Mutations in a minibinder against a Claviceps cyanovirin-N domain-containing protein

Target, a cyanovirin-N domain-containing protein from Claviceps, or one domain of it: MHAISLLAFLLPLVAARNHKQCDCWSFNDPDGWGYNTGLTHYVCNNYYSEKKTALYDDGLGRCLSRNEQIDGDEWQLLCQQAGQNGYHAITADGDIDLSSPKEYRKDVFGHCLK

Starting binder, 87 residues: QSAADKSPGEELTPAESEAVKARVRADPDALRYVQDFARRYRAAEGDLAERNRLAVEFVREMKERFGFSDREGLDLIDAVELGEEFN

In silico complex, binder last:
Amino acid sequence: MHAISLLAFLLPLVAARNHKQCDCWSFNDPDGWGYNTGLTHYVCNNYYSEKKTALYDDGLGRCLSRNEQIDGDEWQLLCQQAGQNGYHAITADGDIDLSSPKEYRKDVFGHCLK
Amino acid sequence: QSAADKSPGEELTPAESEAVKARVRADPDALRYVQDFARRYRAAEGDLAERNRLAVEFVREMKERFGFSDREGLDLIDAVELGEEFN
Repeated sequence: MHAISLLAFLLPLVAARNHKQCDCWSFNDPDGWGYNTGLTHYVCNNYYSEKKTALYDDGLGRCLSRNEQIDGDEWQLLCQQAGQNGYHAITADGDIDLSSPKEYRKDVFGHCLK
Repeated sequence: QSAADKSPGEELTPAESEAVKARVRADPDALRYVQDFARRYRAAEGDLAERNRLAVEFVREMKERFGFSDREGLDLIDAVELGEEFN
């Protein structure tokens, strides 16, 4: 029994769970499920930008990690928590605008492109 | 658990994703609609607002016209974005 064998089992699982690009979806009456770029921007900048693990891309409306460092389960939890607890707009400099009113979304999920 | 029973946030397994694509291929009207969506979605590259409008419409239409769940519709959008041609 070698440590290499155990590590080989873990590598595929880590790669399958980590993602390069993710976004948040919300249910918007009356149209249905759609991308929520404001929520995505907030989650990306509040939880990933400071560590430099991911950056928000305005053109795609997604949080991008060149090194595939976004955990899909974590991303979904953060989208849902931010929607439920309330999230602020992001300034032009990429900072959370605490003076902006909070927005809320009860029906949210995380989505990562395969 | 079947793909039809999953909430929108529950990812499909690879086998479930292939079954959804196969279901599209087996229904000529659904296939035509999905191929048309793919053309419009790709033409809207760089236009986030239009891509979002198309995606919302697609999930709704796949559900209302062809009986796909929200999760299945979302999975098909991913397939289109990743280059699926449904041949």

The site lay mostly on the target's strands and included the aromatic residues Trp25, Trp33, Tyr35 and Phe109, along with Arg62, His111 and Leu113. The binder met it chiefly through helices 3 and 4. No design was made or assayed; all structures and outcomes were computed.

Val34Thr + Arg71Ala lowered predicted affinity relative to the starting design. Neither position, in helices 2 and 4, held a steady target contact before or after, so the contacts did not explain the decline.

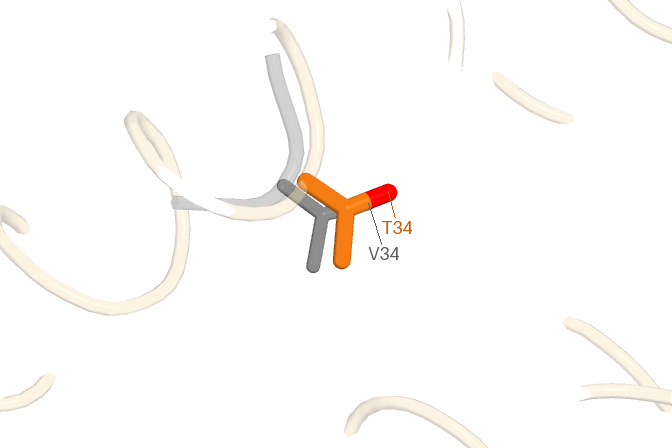
Val34Thr, with the old side chain gray and the new one orange; target residues, otherwise blue, are too distant to be drawn. Throughout, dashed lines are the polar contacts of just the one model drawn; the text follows the consensus of the predictions, so the two can differ.

Asn52Ile + Val56Thr, both in helix 3, was predicted to be advantageous and became the running best. Ile52 still lay against target Tyr35 but gave up asparagine's hydrogen bond to its backbone. Thr56, like valine, touched target Asp31. A hydroxyl may suit that polar neighbour better, although neither mutation was tried alone.

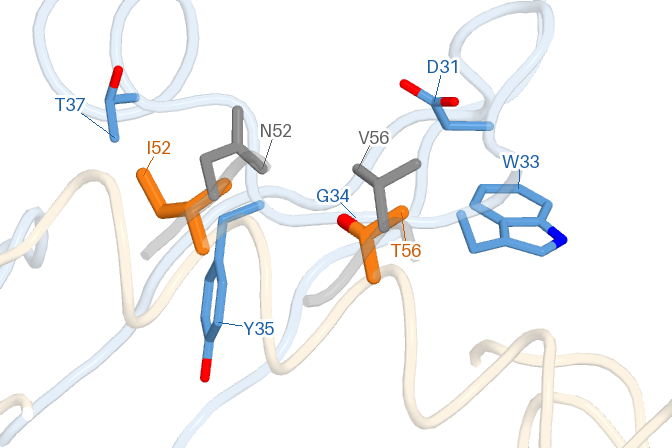
Asn52Ile and Val56Thr beside target Asp31, Trp33 and Tyr35.

Ile52Asn + Thr56Arg left predicted affinity about level and was not kept. Asn52 retained the contact with target Tyr35 without recovering the hydrogen bond, while the longer Arg56 reached target Trp33 as well as Asp31.

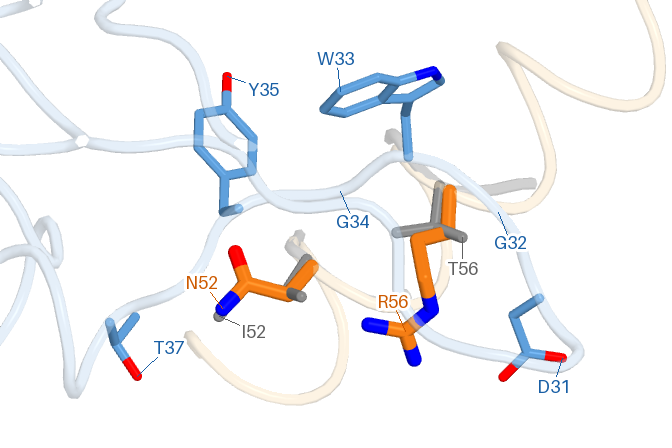
Ile52Asn and Thr56Arg along target residues Asp31 to Tyr35.

With Ile52Asn + Val59Leu, predicted affinity rose, and both mutations joined Thr56 in the running best. This time Asn52 bonded to the backbone of target Tyr35 and also touched Gly34. Leu59, in helix 3, kept valine's contact with target Trp25, and its extra carbon may have covered the ring better. Elsewhere, binder Glu11 gained a salt bridge to target Arg17 and a hydrogen bond to His19, so the gain had several possible sources.

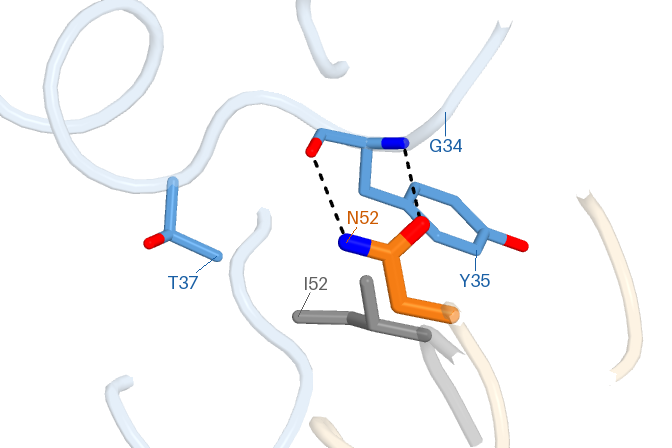
Ile52Asn near target Gly34, Tyr35 and Thr37.

Pro8Tyr + Asp70Val + Leu82Met was predicted to be tolerated, leaving the running best unchanged. Tyr8, in a loop, added target Trp33 to proline's contact with Phe109. In helix 4, Val70 touched both rings but lost aspartate's hydrogen bond to Trp33, and Met82 let go of target Leu113 and Lys114. Gains and losses may have cancelled.

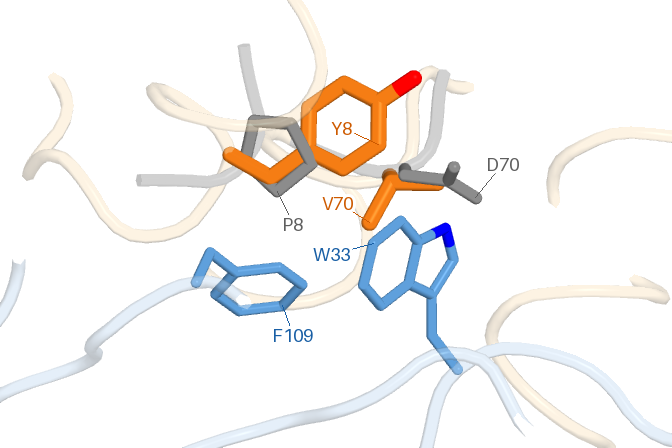
Pro8Tyr and Asp70Val with target Trp33 and Phe109.

Glu10Asp + Thr56Arg + Asp70Phe caused a large fall in predicted affinity. Loop residue 10 had only grazed the target. Arg56 lost threonine's hydrogen bond to the backbone of target Trp33, and Phe70 lost aspartate's bond to the same residue, despite touching three target rings. Binder Arg60 also lost its bond to target Asp31. Arg56 had appeared in a tolerated variant, which suggested that the bulk of Phe70, or the combination, was at fault.

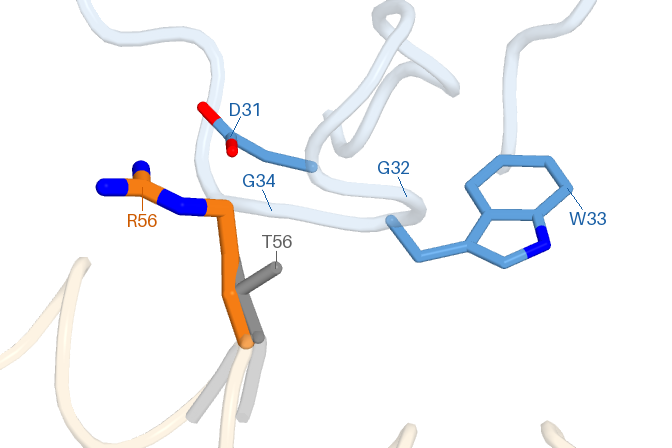
Thr56Arg beside target Asp31, Gly32, Trp33 and Gly34.

Pro8His + Arg60Glu was predicted to be highly damaging. His8 preserved the contact with target Phe109. In helix 3, Arg60 had hydrogen-bonded to the backbone of target Asp31, whereas Glu60 scarcely reached that residue. Losing a donor and placing a negative charge near aspartate was a plausible cause.

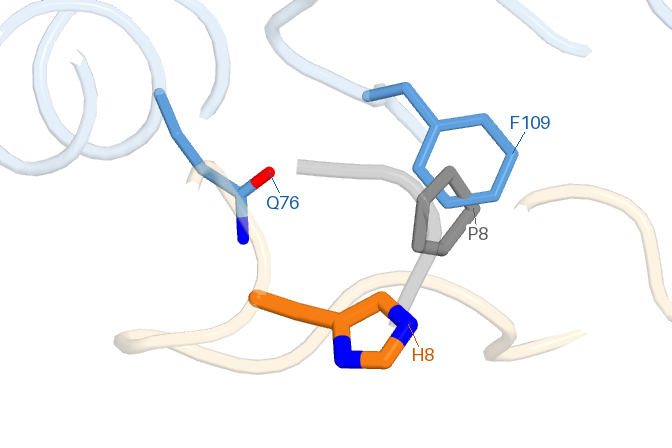
Pro8His near target Gln76 and Phe109, with the old binder laid onto the new pose.

For Gly9Gln + Leu48Phe + Glu81Lys, predicted affinity fell steeply. The binder could not be placed reliably, so its new contacts were unknown. Previously, Gly9 had brushed the target, Leu48 in helix 3 had rested on target Thr37 and Leu60, and Glu81 in helix 4 had formed a salt bridge with target Arg62. Lysine would be expected to repel that arginine, though added bulk at the other positions could also have mattered.

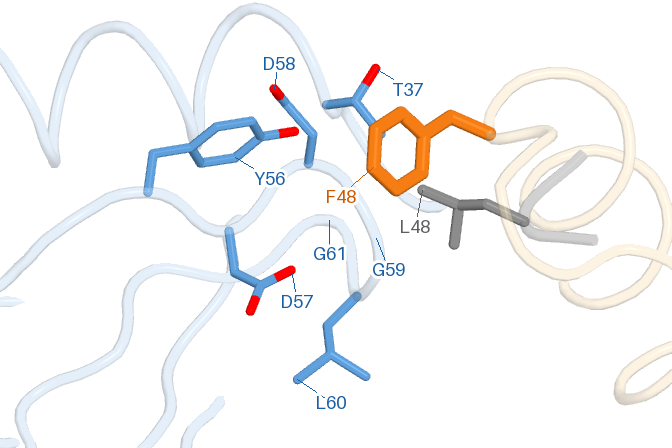
Leu48Phe with target Thr37 and the stretch from Tyr56 to Gly61.

Val34Thr + Glu61Val + Arg71Ala made little difference to predicted affinity and was not carried forward. None of these positions steadily touched the target in either form, although binder Ser17 and Asp75 gained polar contacts with target Lys114. Two of the mutations had been damaging in the earlier prediction, so either Val61 or the changed background may have offset them.

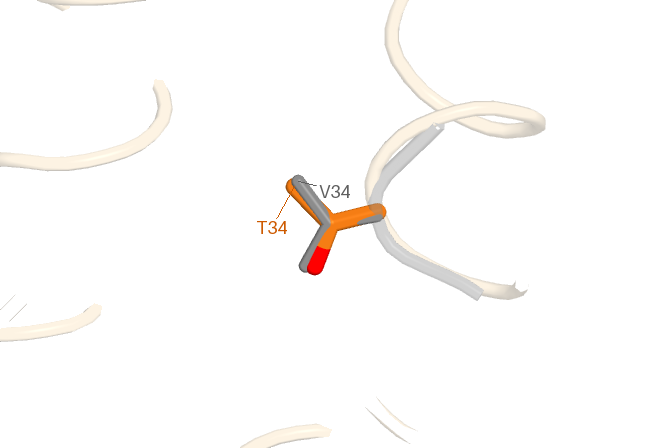
Val34Thr, with no target residue near enough to be drawn.

Pro8Ile + Glu11Tyr + Leu74Ser sharply reduced predicted affinity. Ile8 added a contact with target Trp33, while Tyr11 exchanged glutamate's links to target Arg17 and His19 for a bond to the Cys112 backbone. In helix 4, Leu74 had sat against target Trp25 and Phe109, but Ser74 only skimmed the surface. Both the lost charge pair and the lost nonpolar contact probably contributed.

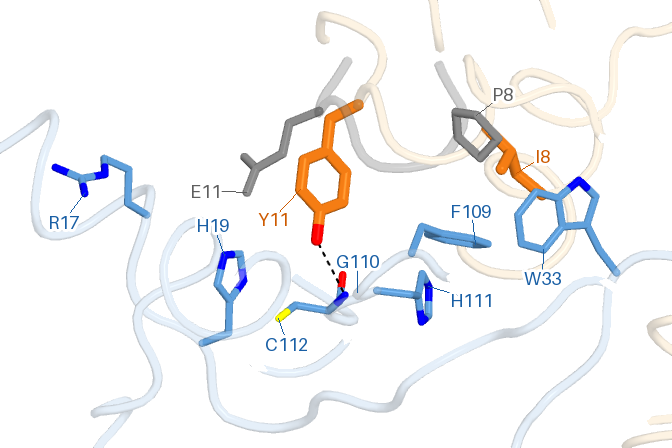
Pro8Ile and Glu11Tyr among target Arg17, His19, Trp33, Phe109 and Cys112.

Leu74Gly + Leu82Tyr was predicted to be severely damaging. Tyr82 kept leucine's contacts with target Leu113 and Lys114 and added a hydrogen bond to the Lys114 backbone. Gly74, lacking a side chain, lost contact with target Trp25 and Phe109 and may also have loosened helix 4, making it the likelier cause.

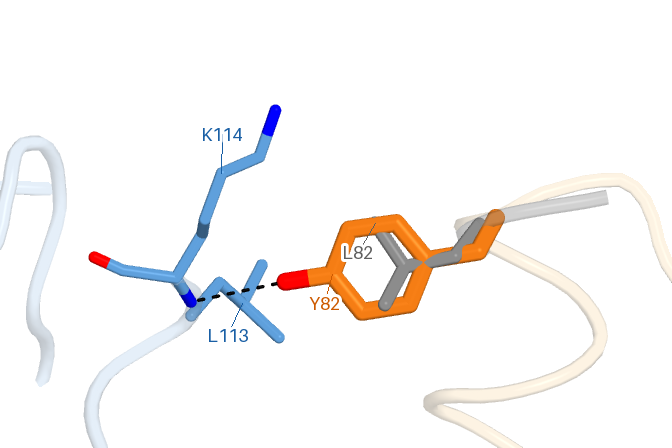
Leu82Tyr beside target Leu113 and Lys114.

With Asp70Asn + Leu74Thr, predicted affinity fell far below that of the running best. Asn70 stayed against target Trp33 without the hydrogen bond, and Thr74 made only glancing contact with target Phe109 and His111. Binder Asn52 also lost its backbone bond to target Tyr35. A small polar residue again appeared to be a poor substitute for leucine on the aromatic patch.

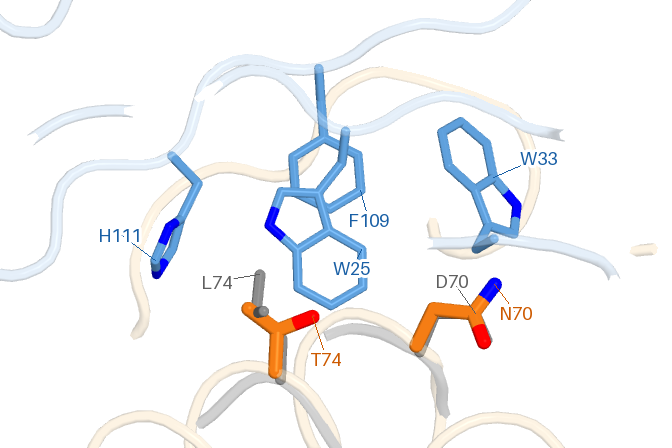
Asp70Asn and Leu74Thr with target Trp25, Trp33, Phe109 and His111.

Pro8Trp + Gly9Met + Tyr41Trp was predicted to be damaging. Trp8 lay against target Gln76, leaving Met9 to take over proline's contact with Phe109. In helix 2, Trp41 lost tyrosine's hydrogen bond to target Tyr35. Binder Glu11 and Asn52 lost hydrogen bonds too, suggesting that the larger side chains disturbed the surrounding fit.

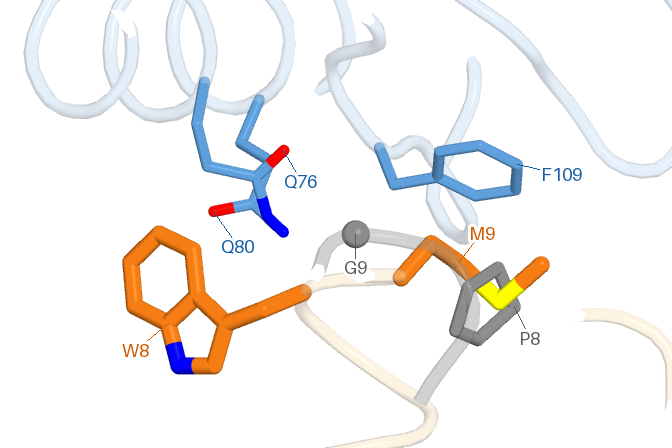
Pro8Trp and Gly9Met near target Gln76, Gln80 and Phe109, with the old binder laid onto the new pose.

Tyr41Phe + Thr56Gly + Glu81Ala brought a steep drop in predicted affinity. Each mutation removed a polar interaction with the target: Phe41 the hydrogen bond to Tyr35, Gly56 the bond to the Trp33 backbone, and Ala81 the salt bridge with Arg62. Gly56 also gave up contact with target Asp31 and Gly32. This variant could not separate their costs.

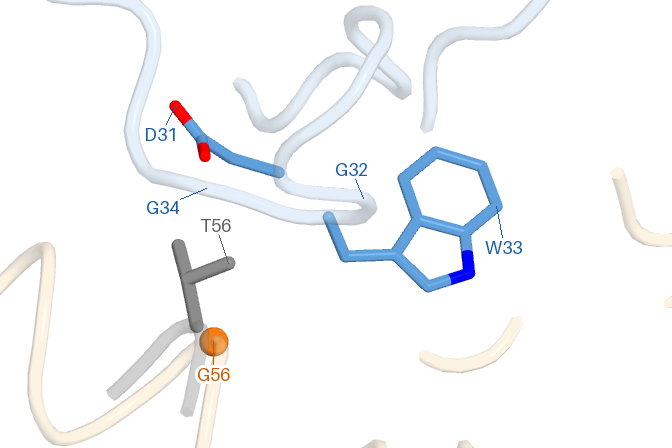
Thr56Gly beside target residues Asp31 to Gly34.

Tyr41Phe + Phe68Tyr + Leu74Val raised predicted affinity, and all three entered the running best. Phe41 again lacked the bond to target Tyr35, which therefore seemed dispensable, and loop residue 68 made no steady contact in either form. Val74 lost target Phe109 but held Trp25, unlike the similarly sized threonine, suggesting that nonpolar character mattered there. Binder Ala55 regained contact with target Tyr35, but the contacts did not clearly account for the gain.

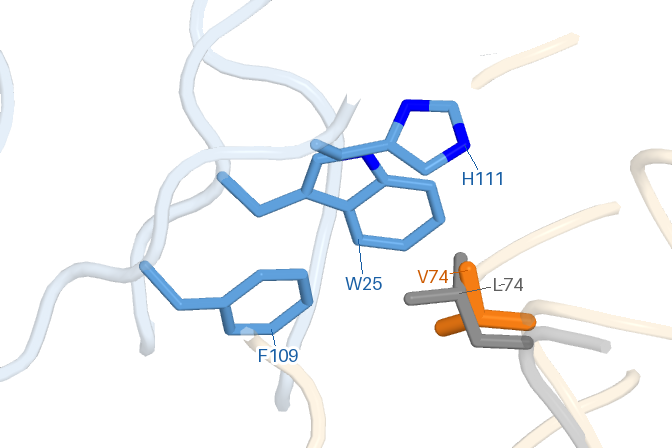
Leu74Val with target Trp25, Phe109 and His111.

Asp78Lys + Glu81Leu, both in helix 4, was predicted to be strongly damaging. The hydrogen bond from Asp78 to target His111 and the salt bridge from Glu81 to target Arg62 disappeared. The binder shifted, bringing Lys78 against target Phe109 and Leu81 against target Trp25, Phe109 and His111. The two acids may have held the helix in register.

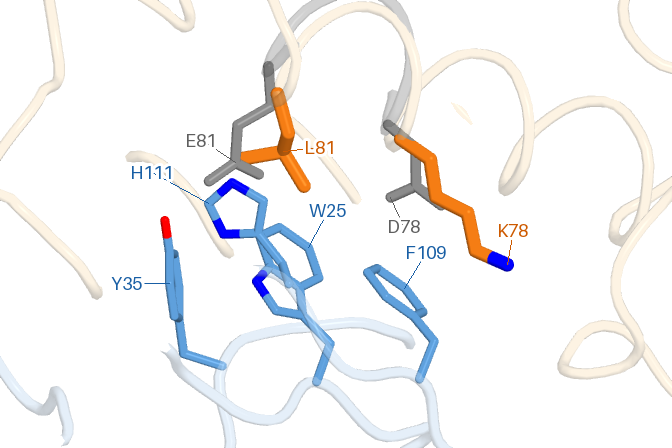
Asp78Lys and Glu81Leu among target Trp25, Tyr35, Phe109 and His111, with the old binder laid onto the new pose.

The best design overall carried Tyr41Phe + Val56Thr + Val59Leu + Phe68Tyr + Leu74Val. Its predicted affinity was far above that of the start, and its interface was modelled with confidence.

Final binder: QSAADKSPGEELTPAESEAVKARVRADPDALRYVQDFARRFRAAEGDLAERNRLATEFLREMKERFGYSDREGVDLIDAVELGEEFN

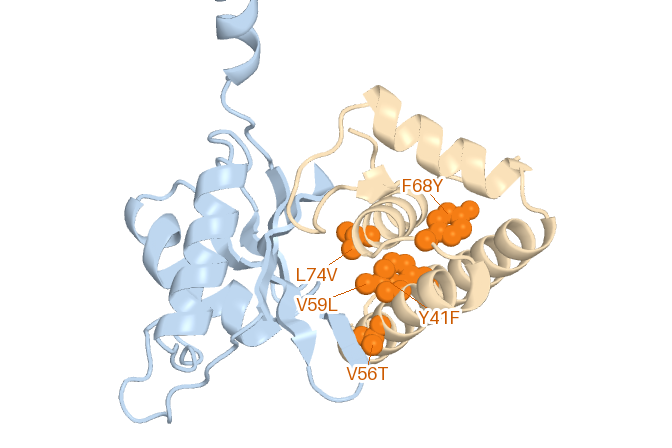
The whole final complex, with the target pale blue, the binder pale orange and the side chains that differ from the start as orange spheres.

Because mutations always came in groups, preferences at single positions remained inferences. The predictions favored aliphatic side chains over target Trp25: leucine at binder position 59 and valine or leucine at 74. Along the target strand from Asp31 to Tyr35, they favored side chains able to hydrogen-bond to the backbone, namely binder Thr56, Arg60 and, less strictly, Asn52. They also favored acids at binder positions 11, 78 and 81, facing target Arg17 and His19, His111, and Arg62, respectively. Binder Asp70 suited target Trp33, though valine was tolerated, and Pro8, Leu48, Ala55 and Leu82 supplied further nonpolar contact.

The predictions disfavored glycine or small polar residues at binder position 74, glycine at 56, phenylalanine or asparagine at 70, charge reversal at 60 or 78, and every replacement tried for Glu81.